Client: The target is a phosphopantetheine--protein transferase domain protein from Erysipelotrichaceae.

Target sequence: MIGTDIFKINRISLKESLASSILTGDEWEEYRCLRNDEQKKVYLATHFCAKEAIFKATQDQQYLSYEILHKENGSPYVKNHPEIEISISHDGEYVVSFVYIQEK

Starting nanobody, numbered sequentially along the chain: QVQLVESGGGVVQPGRSLRLSCAASGFIRSVGSLGWYRQAPGKQRELVASINLADGFIYYADSVKGRFTISRDNSKNTMYLQMNSLKPEDTAVYYCAKITLLRSAELYPVWGQGTQVTVSS

Here is the predicted structure of the unmutated complex.
């Protein structure tokens, strides 16, 4: 199963109400440790984009419950979902995410 | 749509407790969050506690962690904030909010009118 999404970063308004709607689990700890507003804005944009790509692959209405974290090398992964392979790129004003889900 | 009504505010001495309620009327399944926000005089409105609608994950601001407890009774369509060990710095207008996150990435907030909490000697 494949999903993709593209998102314009400037559509994010940096408000706690948006963060509380997008983020869950340990994503809050990563987000809270970001030092400036630009990093927080990119974080919310990349996570929303990635979760949208998961929705397009799964049709799971609870797609915002997927917890997306980062390995030591910076690559993203979905916590407790090794069947979900994810890649995220961001350049300039845009984020693109790609999701591939292995069948069990 | 959804209408929110807060209750339970008041004037209390430091160290005392209050329980806020947020009754919702009408309900449309959505993604986003339910939460409590507060605004002290001269300050910006800040998130106090929230429940992520996708999975029920609960977040607390550091200033209230361990003292406040957010909960929800779905059978009564009501959200609560139990506020223990109240301090003068907790004095604020408290708002409940339902924040809907649309697939377009737009937020559609619904706010209550707010309830005053005053902690003073």
């Amino acid at each position: 199963m494949i999903g993709t999404d593209i998102f314009k970063i400037n559509r994010i308004s940096l408000k706690e109400s948006l963060a509380s709607s997008i983020l869950t689990g340990d994503e809050w700890e990563e987000y809270r440790c970001l030092r400036n507003d630009e990093q927080k804005k990119v974080y919310l944009a990349t996570h929303f984009c990635a979760k949208e790509a998961i929705f397009k692959a799964t049709q799971d209405q609870q797609y915002l419950s997927y917890e997306i974290l980062h390995k030591e090398n910076g690559s993203p992964y979905v916590k407790n979902h090794p069947e979900i392979e994810i890649s995220i790129s961001h350049d300039g004003e845009y984020v693109v995410s790609f999701v591939y889900i292995q069948e069990k | 749509q959804v209408q929110l009504v807060e209750s339970g505010g008041g004037v209390v001495q430091p160290g005392r407790s209050l329980r806020l309620s947020c009754a919702a009327s009408g309900f449309i399944r959505s993604v986003g969050s339910l939460g409590w926000y507060r605004q002290a005089p001269g300050k910006q409105r800040e998130l106090v506690a929230s429940i992520n609608l996708a999975d029920g994950f609960i977040y607390y601001a550091d200033s209230v962690k361990g003292r406040f407890t957010i909960s929800r009774d779905n059978s009564k369509n009501t959200m609560y904030l139990q506020m223990n060990s109240l301090k003068p710095e907790d004095t604020a207008v408290y708002y409940c909010a339902k924040i809907t996150l649309l697939r377009s990435a737009e937020l559609y907030p619904v706010w209550g009118q707010g309830t005053q909490v005053t902690v003073s000697s």

Consultant: Every structure and every effect on binding described here is computed, not measured.

Client: How does the first mutant, S104E in the nanobody's CDR3, fare?

Consultant: It scores below the starting design, which remains the incumbent. S104 makes a backbone hydrogen bond to target R11. Glutamate might seem a natural partner for arginine, but the mutant cannot be placed reliably on the target, so the cause is unclear.

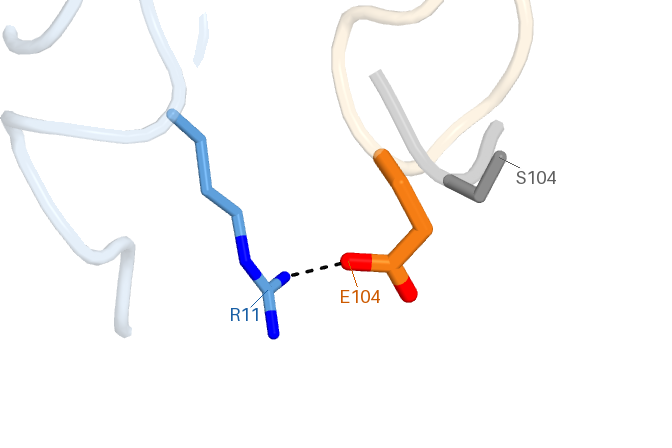
S104E beside target R11, with the old side chain gray, the new one orange and target residues blue. Throughout, dashed lines are the polar contacts of just the one model drawn; the description keeps to bonds found in a majority of the models.

Client: What about Y59L in CDR2?

Consultant: Predicted affinity is about unchanged, and Y59 stays. Tyrosine and leucine both rest against target W28, which suggests that this contact needs a hydrophobic surface but not necessarily an aromatic ring.

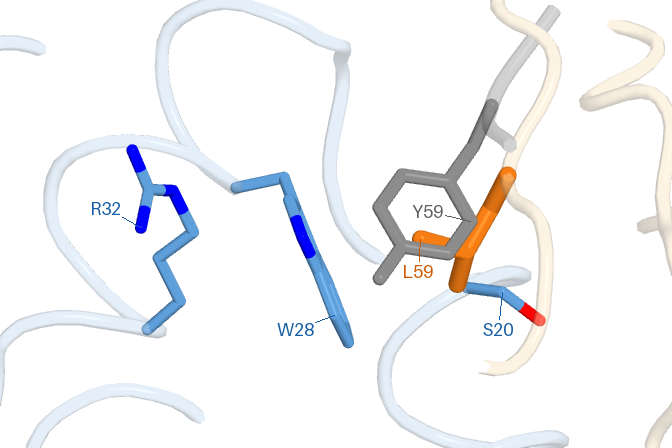
Y59L with target S20, W28 and R32.

Client: And V31N in CDR1?

Consultant: Predicted affinity rises, making this mutant the incumbent. V31 packs against target L64, whereas asparagine only grazes it, and elsewhere binder Y59 gains contact with target E16. A polar side chain may suit this spot, or the benefit may come from a small shift in how the nanobody sits.

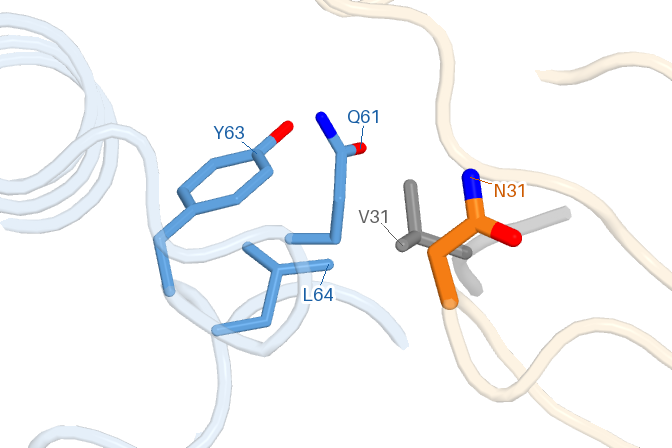
V31N with target Q61, Y63 and L64.

Client: With N31 in place, what does L102V do in CDR3?

Consultant: It scores below the incumbent, so L102 is kept. Either side chain only brushes target F48, and the contacts do not explain the loss.

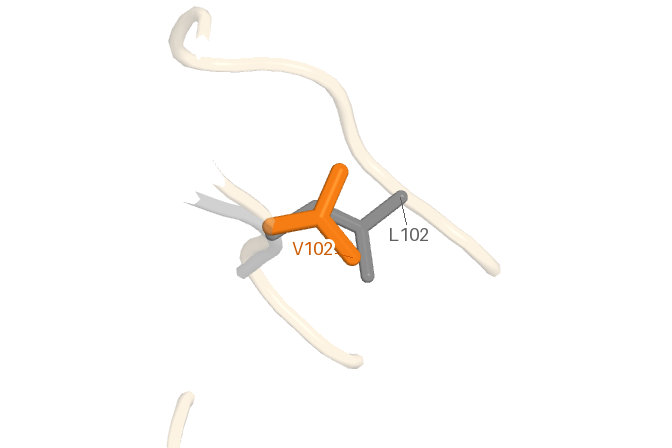
L102V, with no target residue near enough to be drawn.

Client: How about A54L in CDR2?

Consultant: Predicted affinity falls. Leucine lies against target L64 and S65 just as alanine does, but binder S33 loses its hydrogen bond to target S21. The extra bulk finds no new partner and may nudge the neighboring loop out of position.

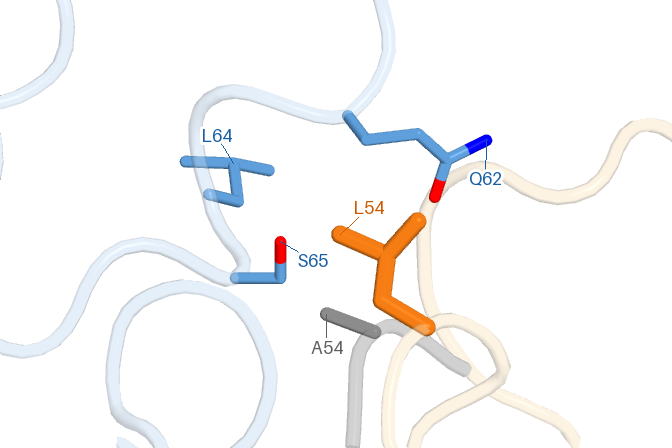
A54L with target Q62, L64 and S65.

Client: What happens next door with D55L?

Consultant: This mutant scores below the incumbent. D55 contacts target T24 and hydrogen-bonds to the backbone of G25, although it sits near the like charge of target E67. Leucine removes that repulsion and packs against T24, S65 and E67, but gives up the hydrogen bond. A large greasy side chain probably suits this polar patch poorly.

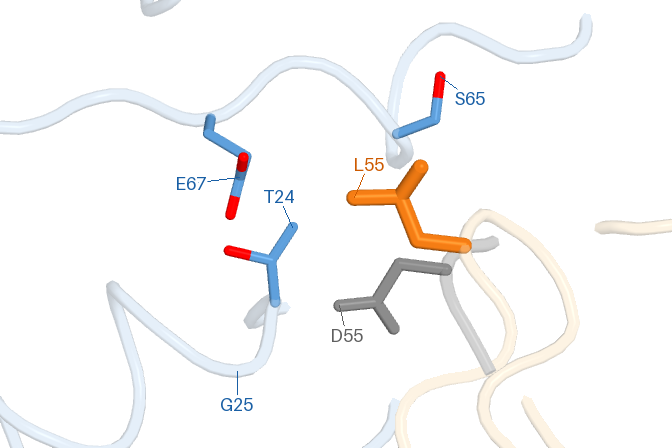
D55L with target T24, G25, S65 and E67.

Client: And D55T at the same position?

Consultant: It scores about level with the incumbent, so D55 stays. Threonine touches target T24 and S65, without the G25 bond or the repulsion. Binder N52 trades a hydrogen bond to the backbone of target L23 for one to S21, and binder F57 and Y59 both reach target S20. However, binder S33 loses its bond to S21, and binder A54 leaves target L64. The gains and losses appear to cancel.

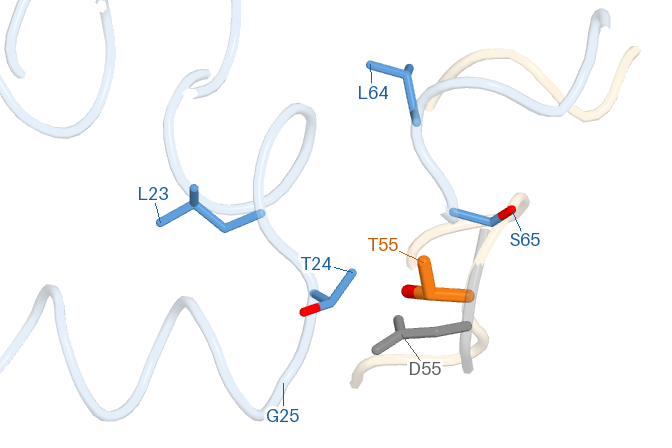
D55T with target L23, T24, G25, L64 and S65.

Client: Back in CDR3, what is the effect of S104W?

Consultant: Predicted affinity falls. Tryptophan leans on target R11 in place of serine's backbone hydrogen bond, and binder R103 stops packing against target E52 and F55. The large ring seems to disturb its neighbor's fit.

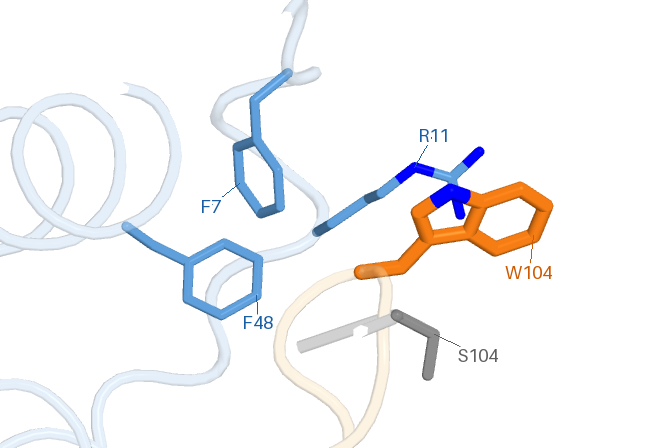
S104W with target F7, R11 and F48.

Client: How does L101H, in the same loop, compare?

Consultant: It scores far below the incumbent. L101 nestles among target S21, I22, F48 and L64, a largely hydrophobic cluster of helical residues. The histidine mutant has no dependable bound model, plausibly because a flat, polar ring is a poor replacement for leucine in those surroundings.

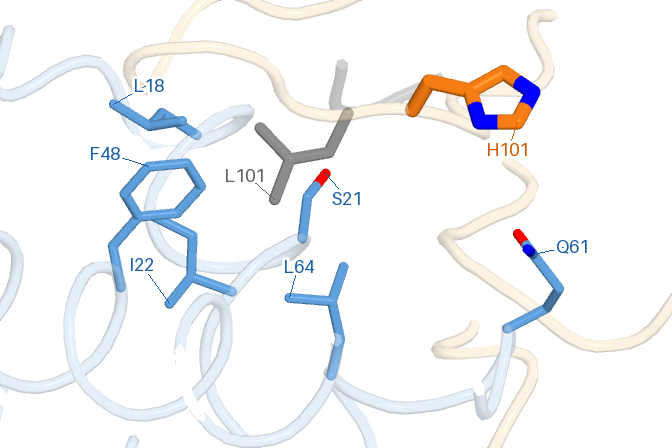
L101H with target L18, S21, I22, F48, Q61 and L64.

Client: What about L107F, further along CDR3?

Consultant: Predicted affinity falls sharply. L107 lies against S17 and L18 on a target helix, and with phenylalanine the binding arrangement becomes uncertain. Both side chains are hydrophobic, so size or shape is the likelier problem.

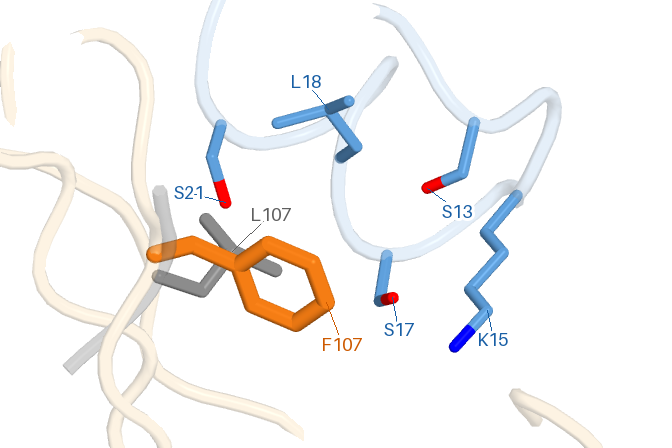
L107F with target S13, K15, S17, L18 and S21.

Client: Returning to CDR2, what does D55S do?

Consultant: It scores far above the incumbent and takes its place, carrying N31 along. Serine keeps the contact with target T24 while shedding both the G25 bond and the charge near E67. Binder N52 adds a hydrogen bond to the backbone of target S21, and binder F57 and Y59 settle against target S20. Removing the charge cannot be the whole explanation, since leucine and threonine do that too. Serine's small size probably allows the gains seen with threonine without the accompanying losses elsewhere.

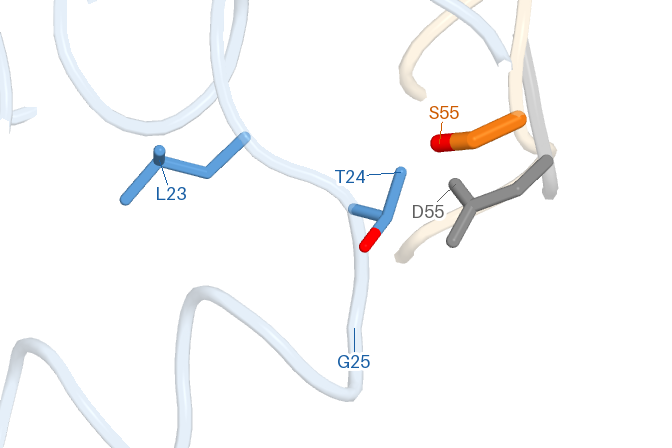
D55S with target L23, T24 and G25.

Client: On that background, how does L107Y fare?

Consultant: Predicted affinity falls, and L107 is retained. Tyrosine abandons target S17 and L18 to touch and hydrogen-bond with K15, while binder framework residue Y37 picks up S17. Together with the phenylalanine result, this suggests that an aromatic ring cannot reproduce leucine's fit against the helix, even with a new hydrogen bond as compensation.

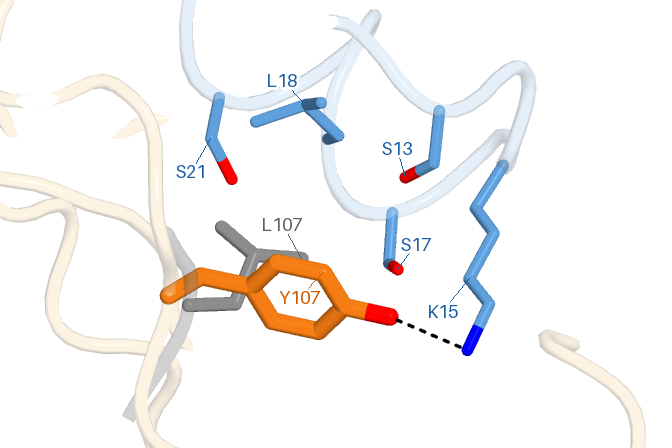
L107Y with target S13, K15, S17, L18 and S21.

Client: What if S30R and S33I in CDR1 come together with S104T in CDR3?

Consultant: The mutant scores above the incumbent, and all three substitutions carry forward. R30 keeps serine's hydrogen bond to target Q62, and T104 keeps the backbone bond to target R11. I33 exchanges a hydrogen bond to target S21 for packing against S17 and S20. Meanwhile, binder N52 loses its bond to target L23, and binder F57 and Y59 leave S20. Isoleucine's coverage of the helix may outweigh those losses, but this mutant cannot assign credit to any one substitution.

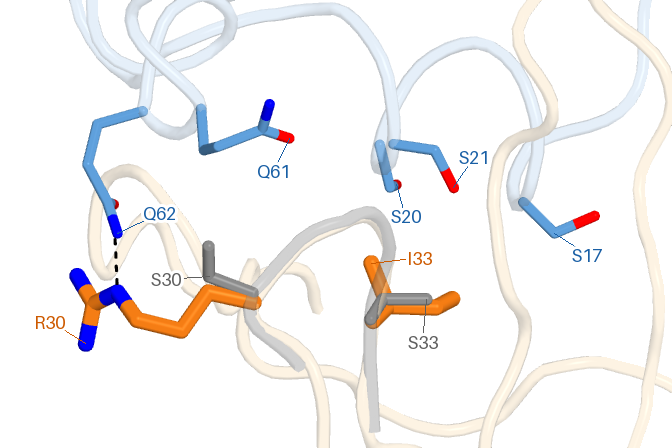
S33I and S30R with target S17, S20, S21, Q61 and Q62.

Client: And the combination of S55Q, L101V and T104G?

Consultant: Predicted affinity falls a long way. Q55 touches target S65 as well as T24, V101 retains leucine's partners, and G104 loses the bond to target R11, only skimming it, F7 and F48. Binder I33 gains target S21, but binder F57 loses target T24, and binder R103 approaches the like charge of target K56. Looser packing by valine and a floppier loop with glycine are both plausible, though the substitutions cannot be separated.

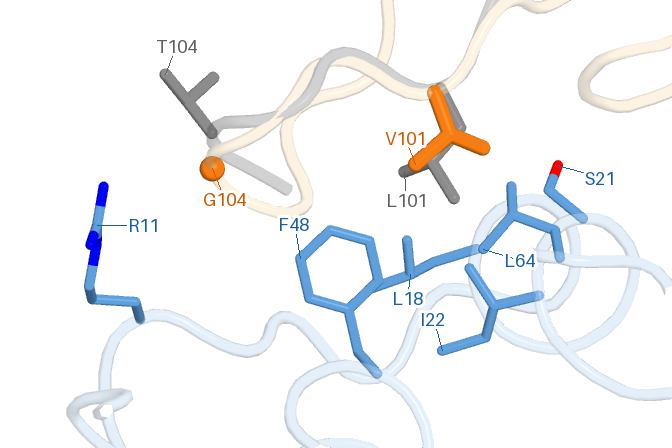
L101V and T104G with target R11, L18, S21, I22, F48 and L64.

Client: What about N52D with L101V and R103S?

Consultant: That mutant scores far below the incumbent, and no trustworthy complex emerges. In the incumbent, N52 hydrogen-bonds to the backbone of target S20 and S21, L101 fills the hydrophobic cluster, and R103 rests on target F55 and E52, forming a salt bridge with the latter. Aspartate lacks asparagine's donor group, valine is shorter, and serine cannot form a salt bridge. Any of these could contribute.

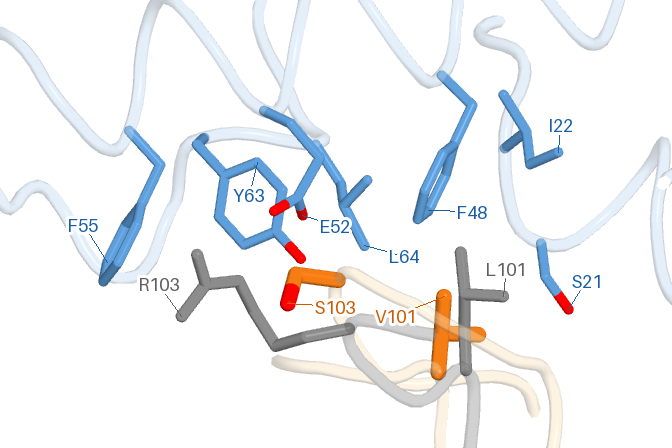
L101V and R103S laid onto the earlier design's pose, with target S21, I22, F48, E52, F55, Y63 and L64.

Client: What does the reversion R30S do on its own?

Consultant: Predicted affinity holds about steady, and the incumbent keeps R30. Either residue hydrogen-bonds to target Q62. Arginine therefore seems dispensable, which points to S33I, S104T or both as the source of the earlier gain.

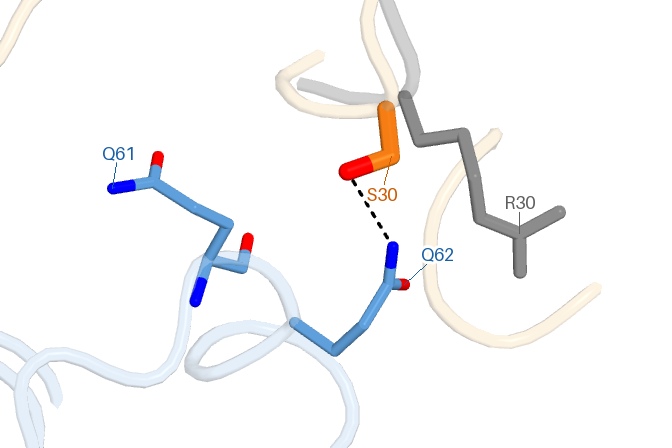
R30S with target Q61 and Q62.

Client: And F57I in CDR2?

Consultant: It scores far below the incumbent. F57 spreads across target T24, G25 and W28, whereas isoleucine scarcely reaches T24 and G25 and loses W28. The broad ring appears to supply a surface that a smaller, branched hydrophobic side chain cannot.

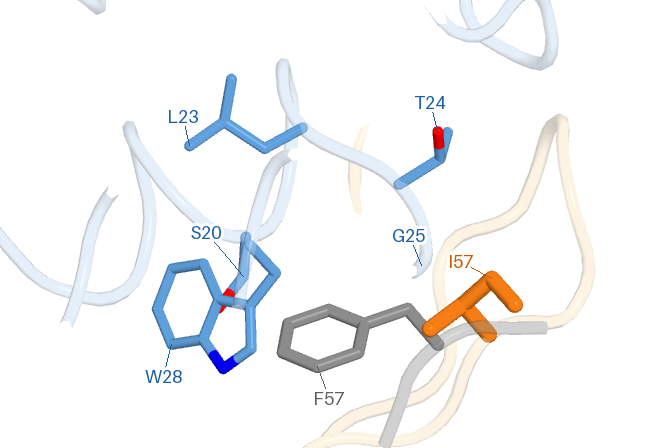
F57I with target S20, L23, T24, G25 and W28.

Client: Which design is best overall?

Consultant: The one carrying S30R, V31N, S33I, D55S and S104T. It scores far above the start, and its interface is predicted with confidence.

Final sequence: QVQLVESGGGVVQPGRSLRLSCAASGFIRRNGILGWYRQAPGKQRELVASINLASGFIYYADSVKGRFTISRDNSKNTMYLQMNSLKPEDTAVYYCAKITLLRTAELYPVWGQGTQVTVSS

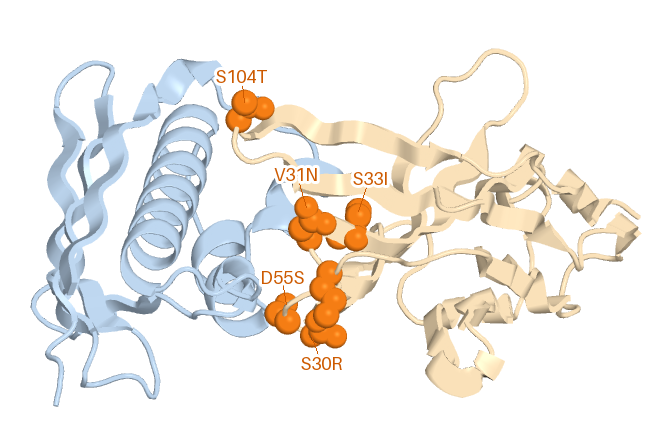
The whole final complex, with the target pale blue, the binder pale orange and the side chains that differ from the start as orange spheres.

Client: So what does this target want from a binder?

Consultant: In CDR3, the predictions favor leucine at 101 against target I22, F48 and L64, and leucine at 107 against S17 and L18. Serine or threonine at 104 preserves the backbone bond to target R11. Binder R103 pairs with target E52, although its contribution is never isolated, and leucine is preferred to valine at 102 for unclear reasons.

In CDR2, they favor phenylalanine at 57 across target T24, G25 and W28, a small alanine at 54 and a small, neutral serine at 55, with binder N52 bonding to the target backbone. Position 59 accepts tyrosine or leucine. In CDR1, asparagine is preferred to valine at 31, isoleucine fits at 33, and 30 takes serine or arginine.

They disfavor bulk at 54, leucine at 55, isoleucine at 57, histidine at 101, glutamate or tryptophan at 104, and aromatic rings at 107. Predicted affinity is highest when well-shaped hydrophobic contacts are flanked by compact residues that leave them undisturbed.